The surface that the binder covered was a patchwork of hydrophobic and charged side chains, mostly on the target's helices. One stretch offered cysteine, isoleucine, alanine, leucine and tryptophan, while a neighboring one mixed valine and leucine with glutamates and lysines. The protein, from Clostridium, is a predicted transcriptional regulator, and this sequence may be just one domain of it.

Target: MDNKLSKIPTETFGEYIKRIRELRGYSQRKLSTLSDLSNTTICRIEKGSENGIENPDAETVVKLAEGLKLEKKALLIAAGYLDNENVEETTDLKECIRIALQKLGWINSYNDINEETITYVEFLLKKYGNKYKQIP

Starting binder: NKKLSKVELYAVLILYDMKDSAEEFVEEKEKELKKSKSKKERKELKKAIRIAKRLIKNFIAAASDIMN

Co-folded model of the target and the binder:
């Protein structure tokens, strides 16, 4: 597919971020604006273990993916937050949907949108979102 | 850093997918607004855009709440 956007196994996370930023033609300041992260945070992430940020939190990783136009799942995997295709991994997509809708205040656990609605949303995610097709 | 379950991270992905869909909607409606001459149509387009922009903020806020 698009191999140039994938992390190379020998890259650090910071080296990966810098490479994609440069591939996009973005300065650190431009990426700061696009990701809603401070320029200092971007600089420290790229430095990594060299007096920087080696393990940015999940929200920072998601913001970087937004700014760099990278797939969020892939960047979370690269940052160590998700496993890359684990046979033993079980994730209940219906539970993921329920959590999202609850955080939005669209449902609650006592009198929630019924199982049929959650199942329909799950069907749509799996049909149109490749990242969801392998979740049971 | 908060430790997040896999379920929580996928919920965040869902919320950001909803945000992306709403952003595409806003872009489409903003293009229609630039071409529209009808007062009624322009009012309806502006309302739809306002609602979608509010949803975008809510999707991001909900995702942030999960991650923090």
């Amino acid at each position: 597919m698009d191999n140039k956007l994938s992390k190379i196994p020998t890259e650090t996370f910071g080296e990966y971020i810098k490479r994609i930023r440069e591939l996009r033609g973005y300065s650190q300041r431009k990426l700061s604006t696009l990701s809603d992260l401070s320029n200092t945070t971007i600089c420290r992430i790229e430095k990594g273990s060299e007096n920087g940020i080696e393990n940015p939190d999940a929200e920072t990783v998601v913001k970087l993916a937004e700014g760099l136009k990278l797939e969020k799942k892939a960047l979370l995997i690269a940052a160590g937050y998700l496993d890359n295709e684990n046979v033993e991994e079980t994730t209940d997509l219906k539970e993921c949907i329920r959590i999202a809708l609850q955080k939005l205040g669209w449902i609650n656990s006592y009198n929630d949108i019924n199982e049929e609605t959650i199942t329909y949303v799950e069907f749509l995610l799996k049909k149109y979102g490749n990242k969801y097709k392998q979740i049971p | 850093n908060k430790k997040l379950s896999k379920v929580e991270l996928y919920a965040v992905l869902i919320l950001y997918d909803m945000k992306d869909s709403a952003e595409e909607f806003v872009e489409e409606k903003e293009k229609e607004l630039k071409k529209s001459k009808s007062k009624k149509e322009r009012k309806e387009l502006k309302k739809a855009i306002r609602i979608a922009k509010r949803l975008i903020k809510n999707f991001i806020a909900a995702a942030s709440d999960i991650m923090n």

The 68-residue binder laid much of its first helix along this surface, with the end of its second helix alongside. Every structure and outcome here was computed, each verdict resting on the score of a modelled interface, with no experiment behind it. A script chose the mutations, all in the binder, and each mutant was made from and compared with the template, the best design up to that point.

The first mutant was V7→L/D17→E, both in helix 1. V7 had rested against the target's E95, C96 and I99, while D17 had formed a salt bridge with target K131 and a hydrogen bond with Y132. The score rated the mutant about level with the template, which stayed in place. L7 touched only C96, and E17 kept the salt bridge without the hydrogen bond, so the longer side chains added no new partners.

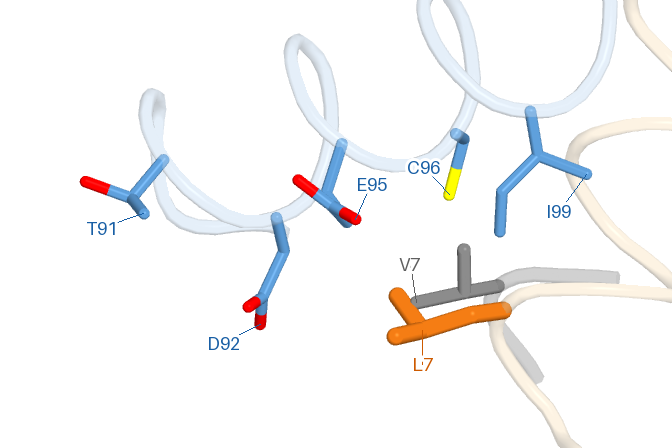
V7→L beside target T91, E95, C96 and I99, with the old side chain gray, the new one orange and target residues blue, as in all the close-ups. The close-ups each come from a single predicted structure, whose polar contacts are dashed; the description keeps to bonds found in a majority of the models.

Y16→F/I66→R altered both helices. Y16 had lain against target V62, E66 and K72, and the binder's I66 against target I99 and K103. The calculation strongly disfavored this pair, and the model could not place the binder with confidence. Phenylalanine lacks tyrosine's hydroxyl, and arginine would bring positive charge close to K103; either could have been responsible.

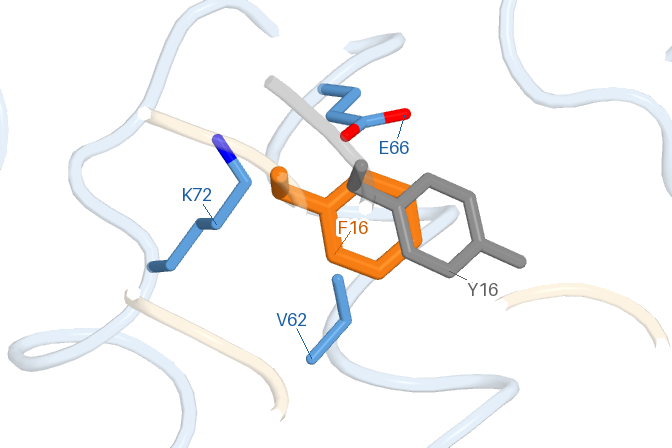
Y16→F with target V62, E66 and K72.

Y16→K changed only the tyrosine that had spanned target V62, E66 and K72. The result was a much poorer predicted binder, with no reliable pose. Although lysine might have paired with E66, it would also have approached the like-charged K72, and a flexible chain probably could not replace a broad ring.

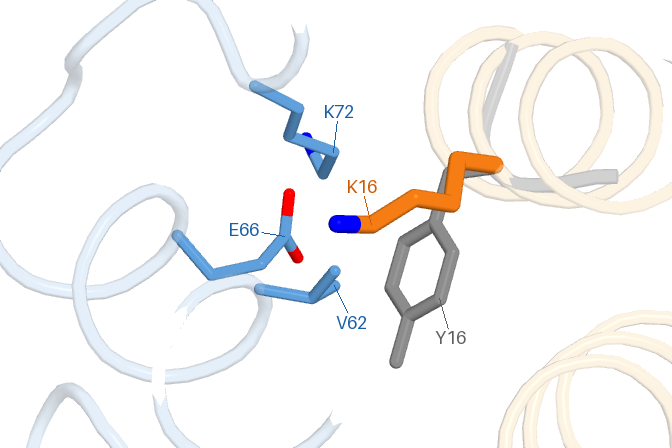
Y16→K laid onto the template's pose, with target V62, E66 and K72.

In Y10→K/Y16→L, two tyrosines of helix 1 were replaced. Y10 had hydrogen-bonded to target K73 and nestled among K73, C96, Y132 and I135, while Y16 had covered V62, E66 and K72. By the model, this mutant was far less likely to bind, and its position on the target was uncertain. Losing both rings plausibly removed too much contact surface, though their shares could not be separated.

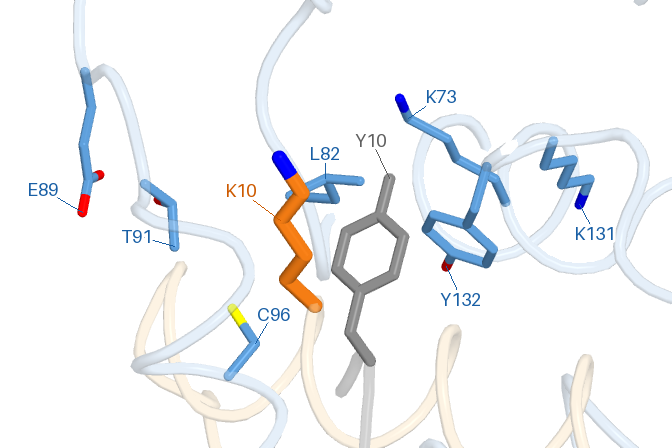
Y10→K with target residues including K73, C96 and Y132.

Y16→K/D17→S paired the lysine substitution, at the site facing target V62, E66 and K72, with removal of the aspartate that had engaged K131 and Y132. It was greatly inferior by the score and yielded no trustworthy complex. Because Y16→K alone had done the same, this said little about serine at 17.

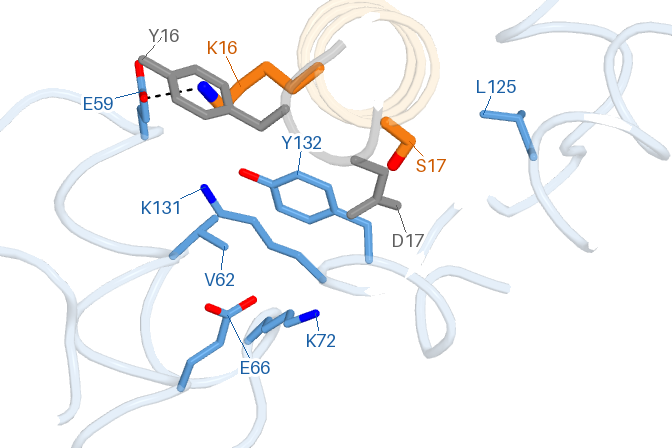
Y16→K/D17→S with target residues including V62, E66, K72, K131 and Y132.

Next came Y10→F/A11→D. Y10 had made a hydrogen bond to target K73, and A11 had sat against target C96, I99 and A100. Predicted binding was far poorer, and no dependable arrangement emerged. Burying a carboxylate among nonpolar residues is usually costly, but phenylalanine's inability to make the hydrogen bond could also have mattered.

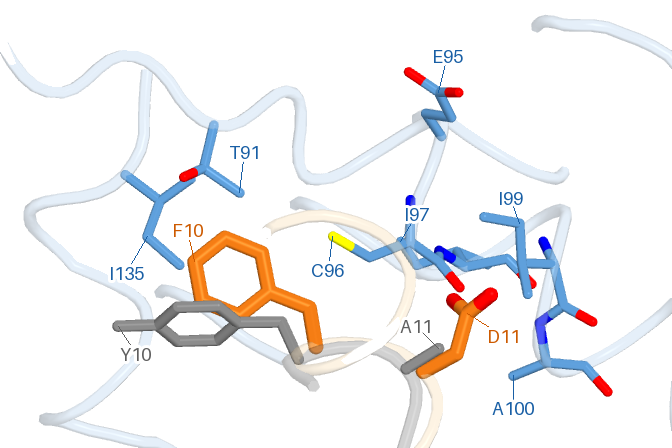
Y10→F/A11→D laid onto the template's pose, with target residues including C96, I99 and A100.

K19→W exchanged a helix 1 lysine, salt-bridged to target E66, for a large aromatic residue. This single mutation was heavily disfavored by the calculation, leaving the binder without a well-defined placement. The likely reading was that this site suited a positive charge, although tryptophan's bulk may have added to the penalty.

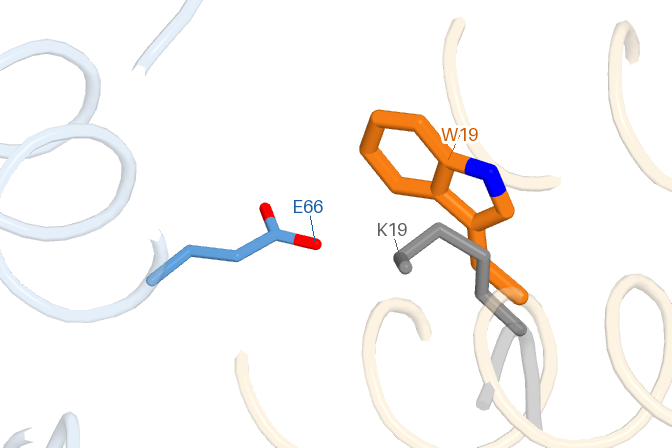
K19→W with target E66.

L13→M/N68→E combined a helix 1 mutation with one at the binder's C-terminus. L13 had leaned on target K72 and K73, and N68 had hydrogen-bonded to target E59. The mutant was inferior by the score. M13 kept both lysine contacts, reached L76 and made a backbone hydrogen bond to Y132, whereas E68 found no stable partner. Repulsion between E68 and target E59 may have outweighed those gains, but neither mutation was tested alone.

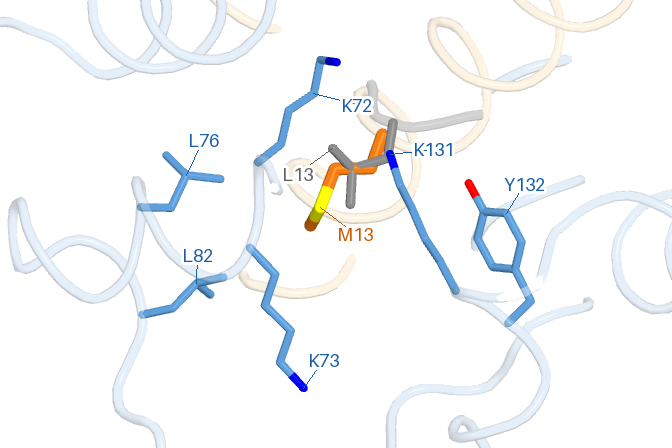
L13→M with target residues including K72, K73, L76 and Y132.

With L13→E/F59→Y, the residues replaced were the leucine against target K72 and K73 and a helix 2 phenylalanine against target L104 and W106. The model judged binding much less likely. Y59 retained both hydrophobic partners, but E13 left the two lysines for a salt bridge with K131, and the binder's L9 and Y10 lost some packing. Suspicion therefore fell on the glutamate, without proof from this pair.

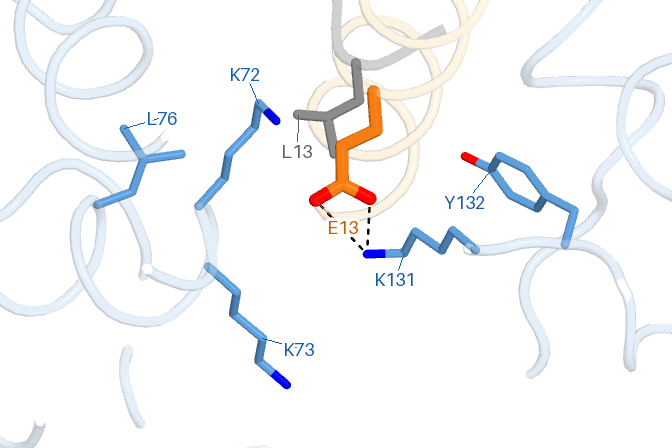
L13→E with target K72, K73, L76, K131 and Y132.

L15→Y/L55→R replaced one leucine in each helix. L15 had pressed against target A100 and L104, while L55 had only grazed W106. The calculation disfavored the mutant. Its pose shifted, with Y15 just brushing target E122 and R55 hydrogen-bonding to the backbone of target I113. Tyrosine may have been too large for the leucine's place, or arginine may have drawn the binder aside.

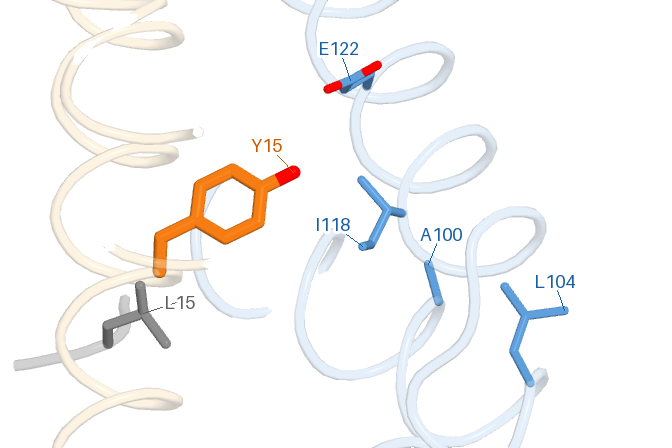
L15→Y with target A100, L104, I118 and E122.

M18→F/K19→L changed neighbors in helix 1, the methionine that had touched target W106 and the lysine paired with target E66. This was a far poorer predicted binder, for which the model settled on no convincing pose. As with K19→W, the charge that complemented E66 was gone, which may have been enough; the effect of phenylalanine remained unknown.

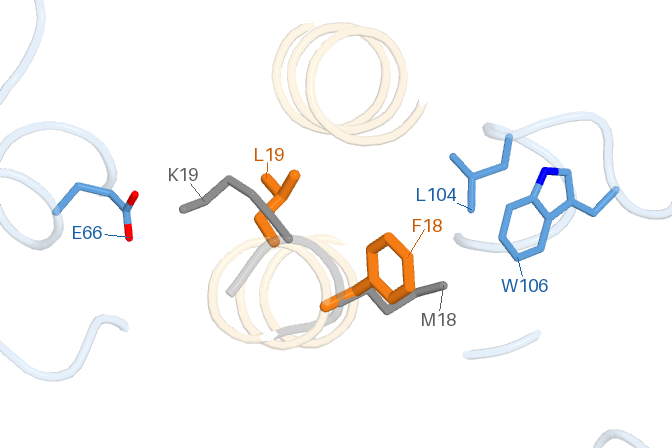
M18→F/K19→L laid onto the template's pose, with target E66, L104 and W106.

L13→E was then tried alone, at the site against target K72 and K73. It proved far inferior by the score and could not be positioned reliably, showing that glutamate could account for the earlier result without F59→Y. An acid near two lysines looks attractive, but lysine has a long hydrocarbon stem, and leucine had probably been packing against those stems.

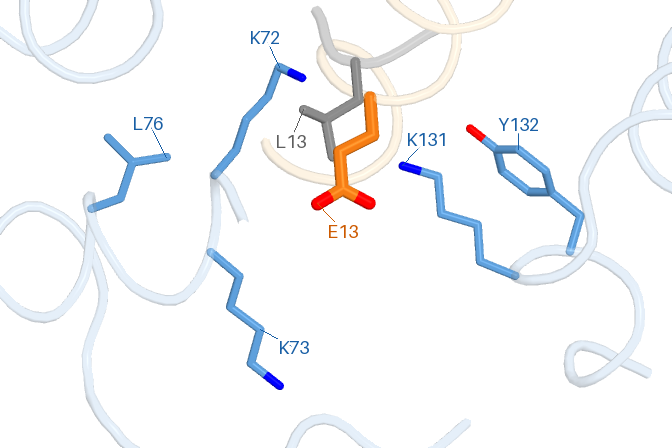
L13→E with target K72, K73, L76, K131 and Y132.

L55→I swapped the helix 2 leucine that skimmed target W106 for its isomer. By the model, the mutant was less likely to bind. I55 held no consistent target contact, and the binder's L9 and A11 lost target Y81 and C96, respectively, while new hydrogen bonds appeared near its N-terminus. Isoleucine's branching close to the backbone may have disturbed the helix, but the contacts gave no clear explanation.

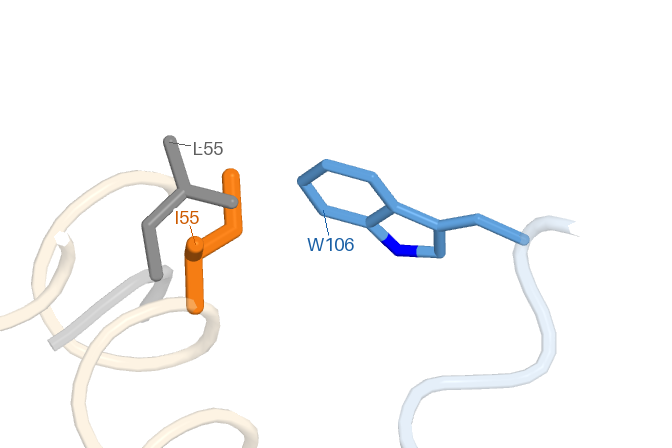
L55→I with target W106.

L9→V shortened a helix 1 side chain that had reached target L76, Y81 and L82. The calculation favored this mutant, and it became the template. V9 touched only L82, while the binder's L13 picked up L76, and A11 and I14 lost target A100 and Y132, respectively. The smaller residue may have let the helix sit more comfortably, although the contacts alone did not account for the gain.

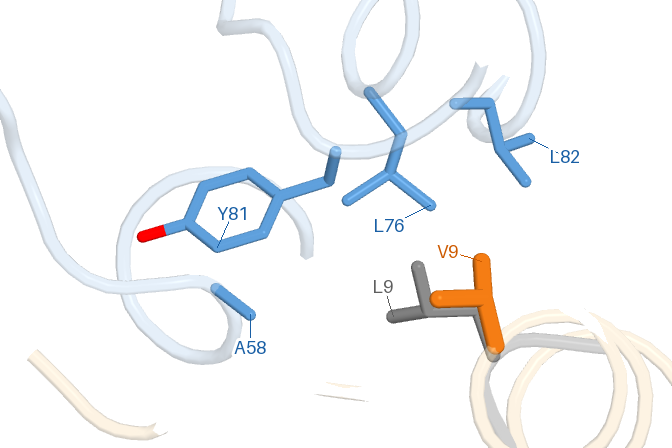
L9→V with target A58, L76, Y81 and L82.

K6→A/L13→V was made on the template carrying V9. There K6 had lightly touched target L82 and T91, and L13 had lain across K72, K73 and L76. The mutant came out much inferior by the score. A6 still brushed L82, but V13 retained only K72. Valine was probably too short to span the site, though a contribution from K6→A could not be excluded.

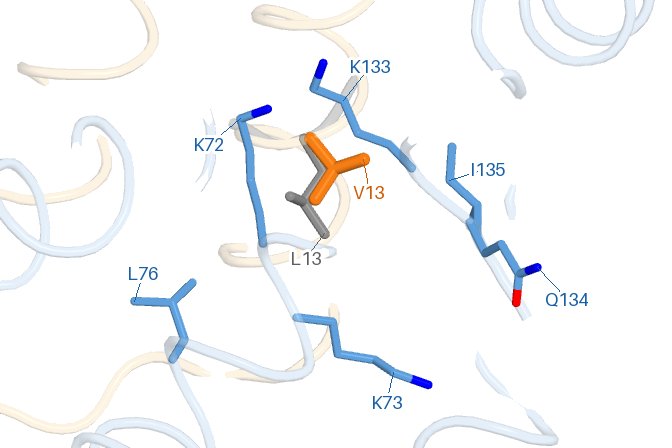
L13→V with target residues including K72, K73 and L76.

In L4→H/Y10→F, the first mutation fell in the binder's N-terminal loop, where L4 had made only glancing contact with target A58. Y10 had hydrogen-bonded to target K73 and also touched L82, T91 and C96. Binding was far less likely by the model, which offered no credible pose. Both Y10→F mutants had now fared badly, hinting that the hydroxyl mattered, but each had carried a second mutation.

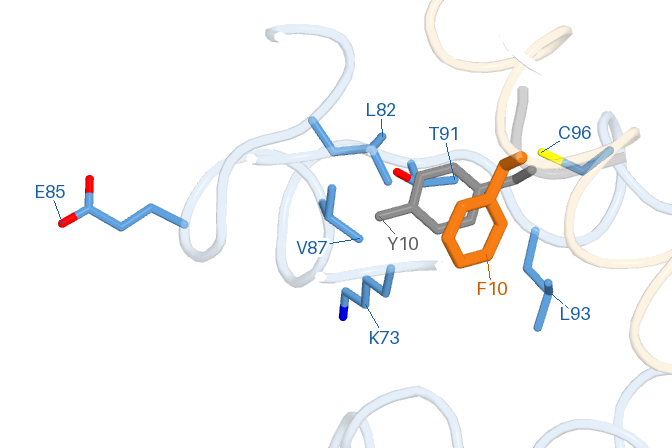
Y10→F with target residues including K73, L82, T91 and C96.

F59→W/M67→H put new rings into helix 2. The binder's F59 had rested on target L104 and W106, and M67 on target A58, E59 and V62. The calculation came down strongly against the pair. W59 kept only L104, while H67 traded V62 for D57 and a hydrogen bond to the backbone of A58. The binder's L15 and M18 also lost L104 and W106, respectively, suggesting that the hydrophobic cluster had loosened, perhaps to accommodate tryptophan.

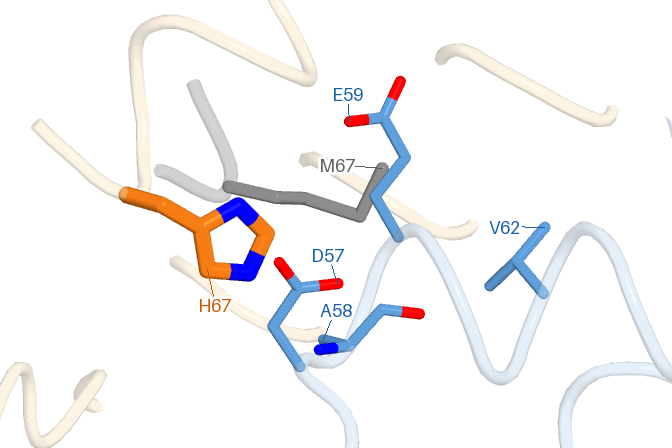
M67→H with target D57, A58, E59 and V62.

V7→P/D17→A returned to helix 1. V7 had contacted target E95, C96 and I99, while D17, in this template, merely lay against G129. The mutant was a better predicted binder and took over as the template. P7 touched only E95, and A17 met L124. The binder's A11 regained target A100, I14 reached V121 and D20 met Y128, although L13 lost L76. Proline is often tolerated near the start of a helix, and alanine removed a charge that no longer had a partner, but neither could be credited separately.

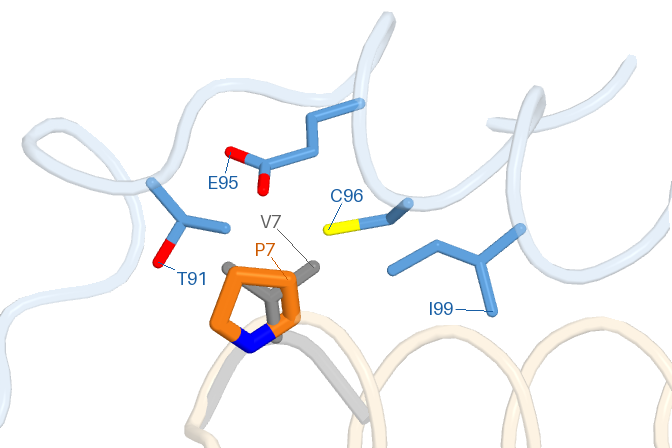
V7→P with target T91, E95, C96 and I99.

K19→T/L55→W was built on that template, where K19 had kept its salt bridge to target E66 and L55 had packed against target W106. By the score, it was inferior. Neither new residue maintained a target contact, and the binder's Y16 also lost E66. The missing charge and a poor fit for tryptophan were both plausible causes, consistent with the earlier substitutions at these positions.

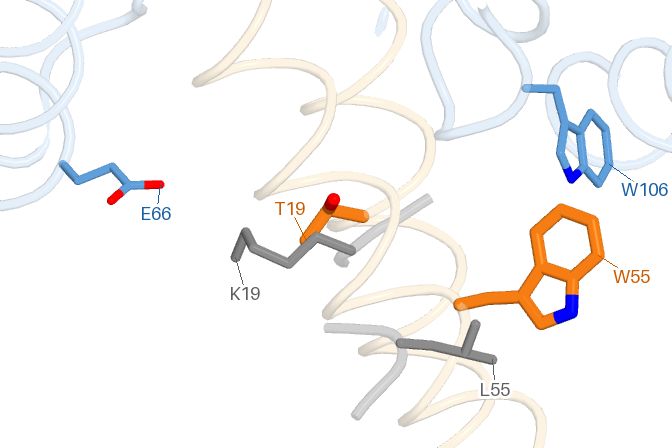
K19→T/L55→W with target E66 and W106.

The best design overall was therefore V7→P/L9→V/D17→A, a far better predicted binder than the starting design, with a confidently modelled interface.

Final binder: NKKLSKPEVYAVLILYAMKDSAEEFVEEKEKELKKSKSKKERKELKKAIRIAKRLIKNFIAAASDIMN

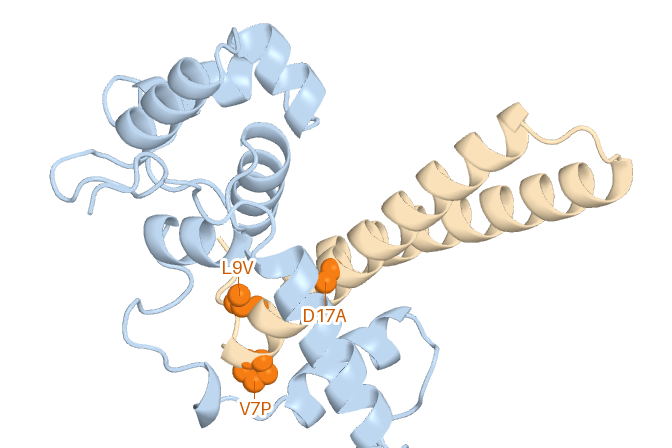
The final complex, with the target pale blue, the binder pale orange and the side chains that differ from the start as orange spheres.

Taken together, the predictions favored a binder that kept a close hydrophobic fit. Its A11, I14 and L15 covered the target's C96, I97, I99, A100, L104, V121 and L125, while M18, L55 and F59 gathered around W106. The binder's I66 and M67 extended the packing to target I99 and V62. These were the residues of the best design, although I14 was never varied and, among the rest, only L55 was changed alone.

Beside the target's charged residues, the calculation preferred leucine at 13 against K72 and K73, tyrosine at 16 across V62, E66 and K72, and lysine at 19 opposite E66. Each preference had support from a single mutation. Tyrosine at 10, hydrogen-bonded to K73, also appeared important, on evidence from paired mutations only.

Compact side chains were favored elsewhere in helix 1: valine at 9, and proline at 7 together with alanine at 17. The predictions argued against an acid at 13, loss of the tyrosine at 16 or the charge at 19, and, less certainly, a charge at 11 or extra bulk in the hydrophobic cluster. Even a new salt bridge or hydrogen bond was not favored when it came with the loss of well-fitted packing.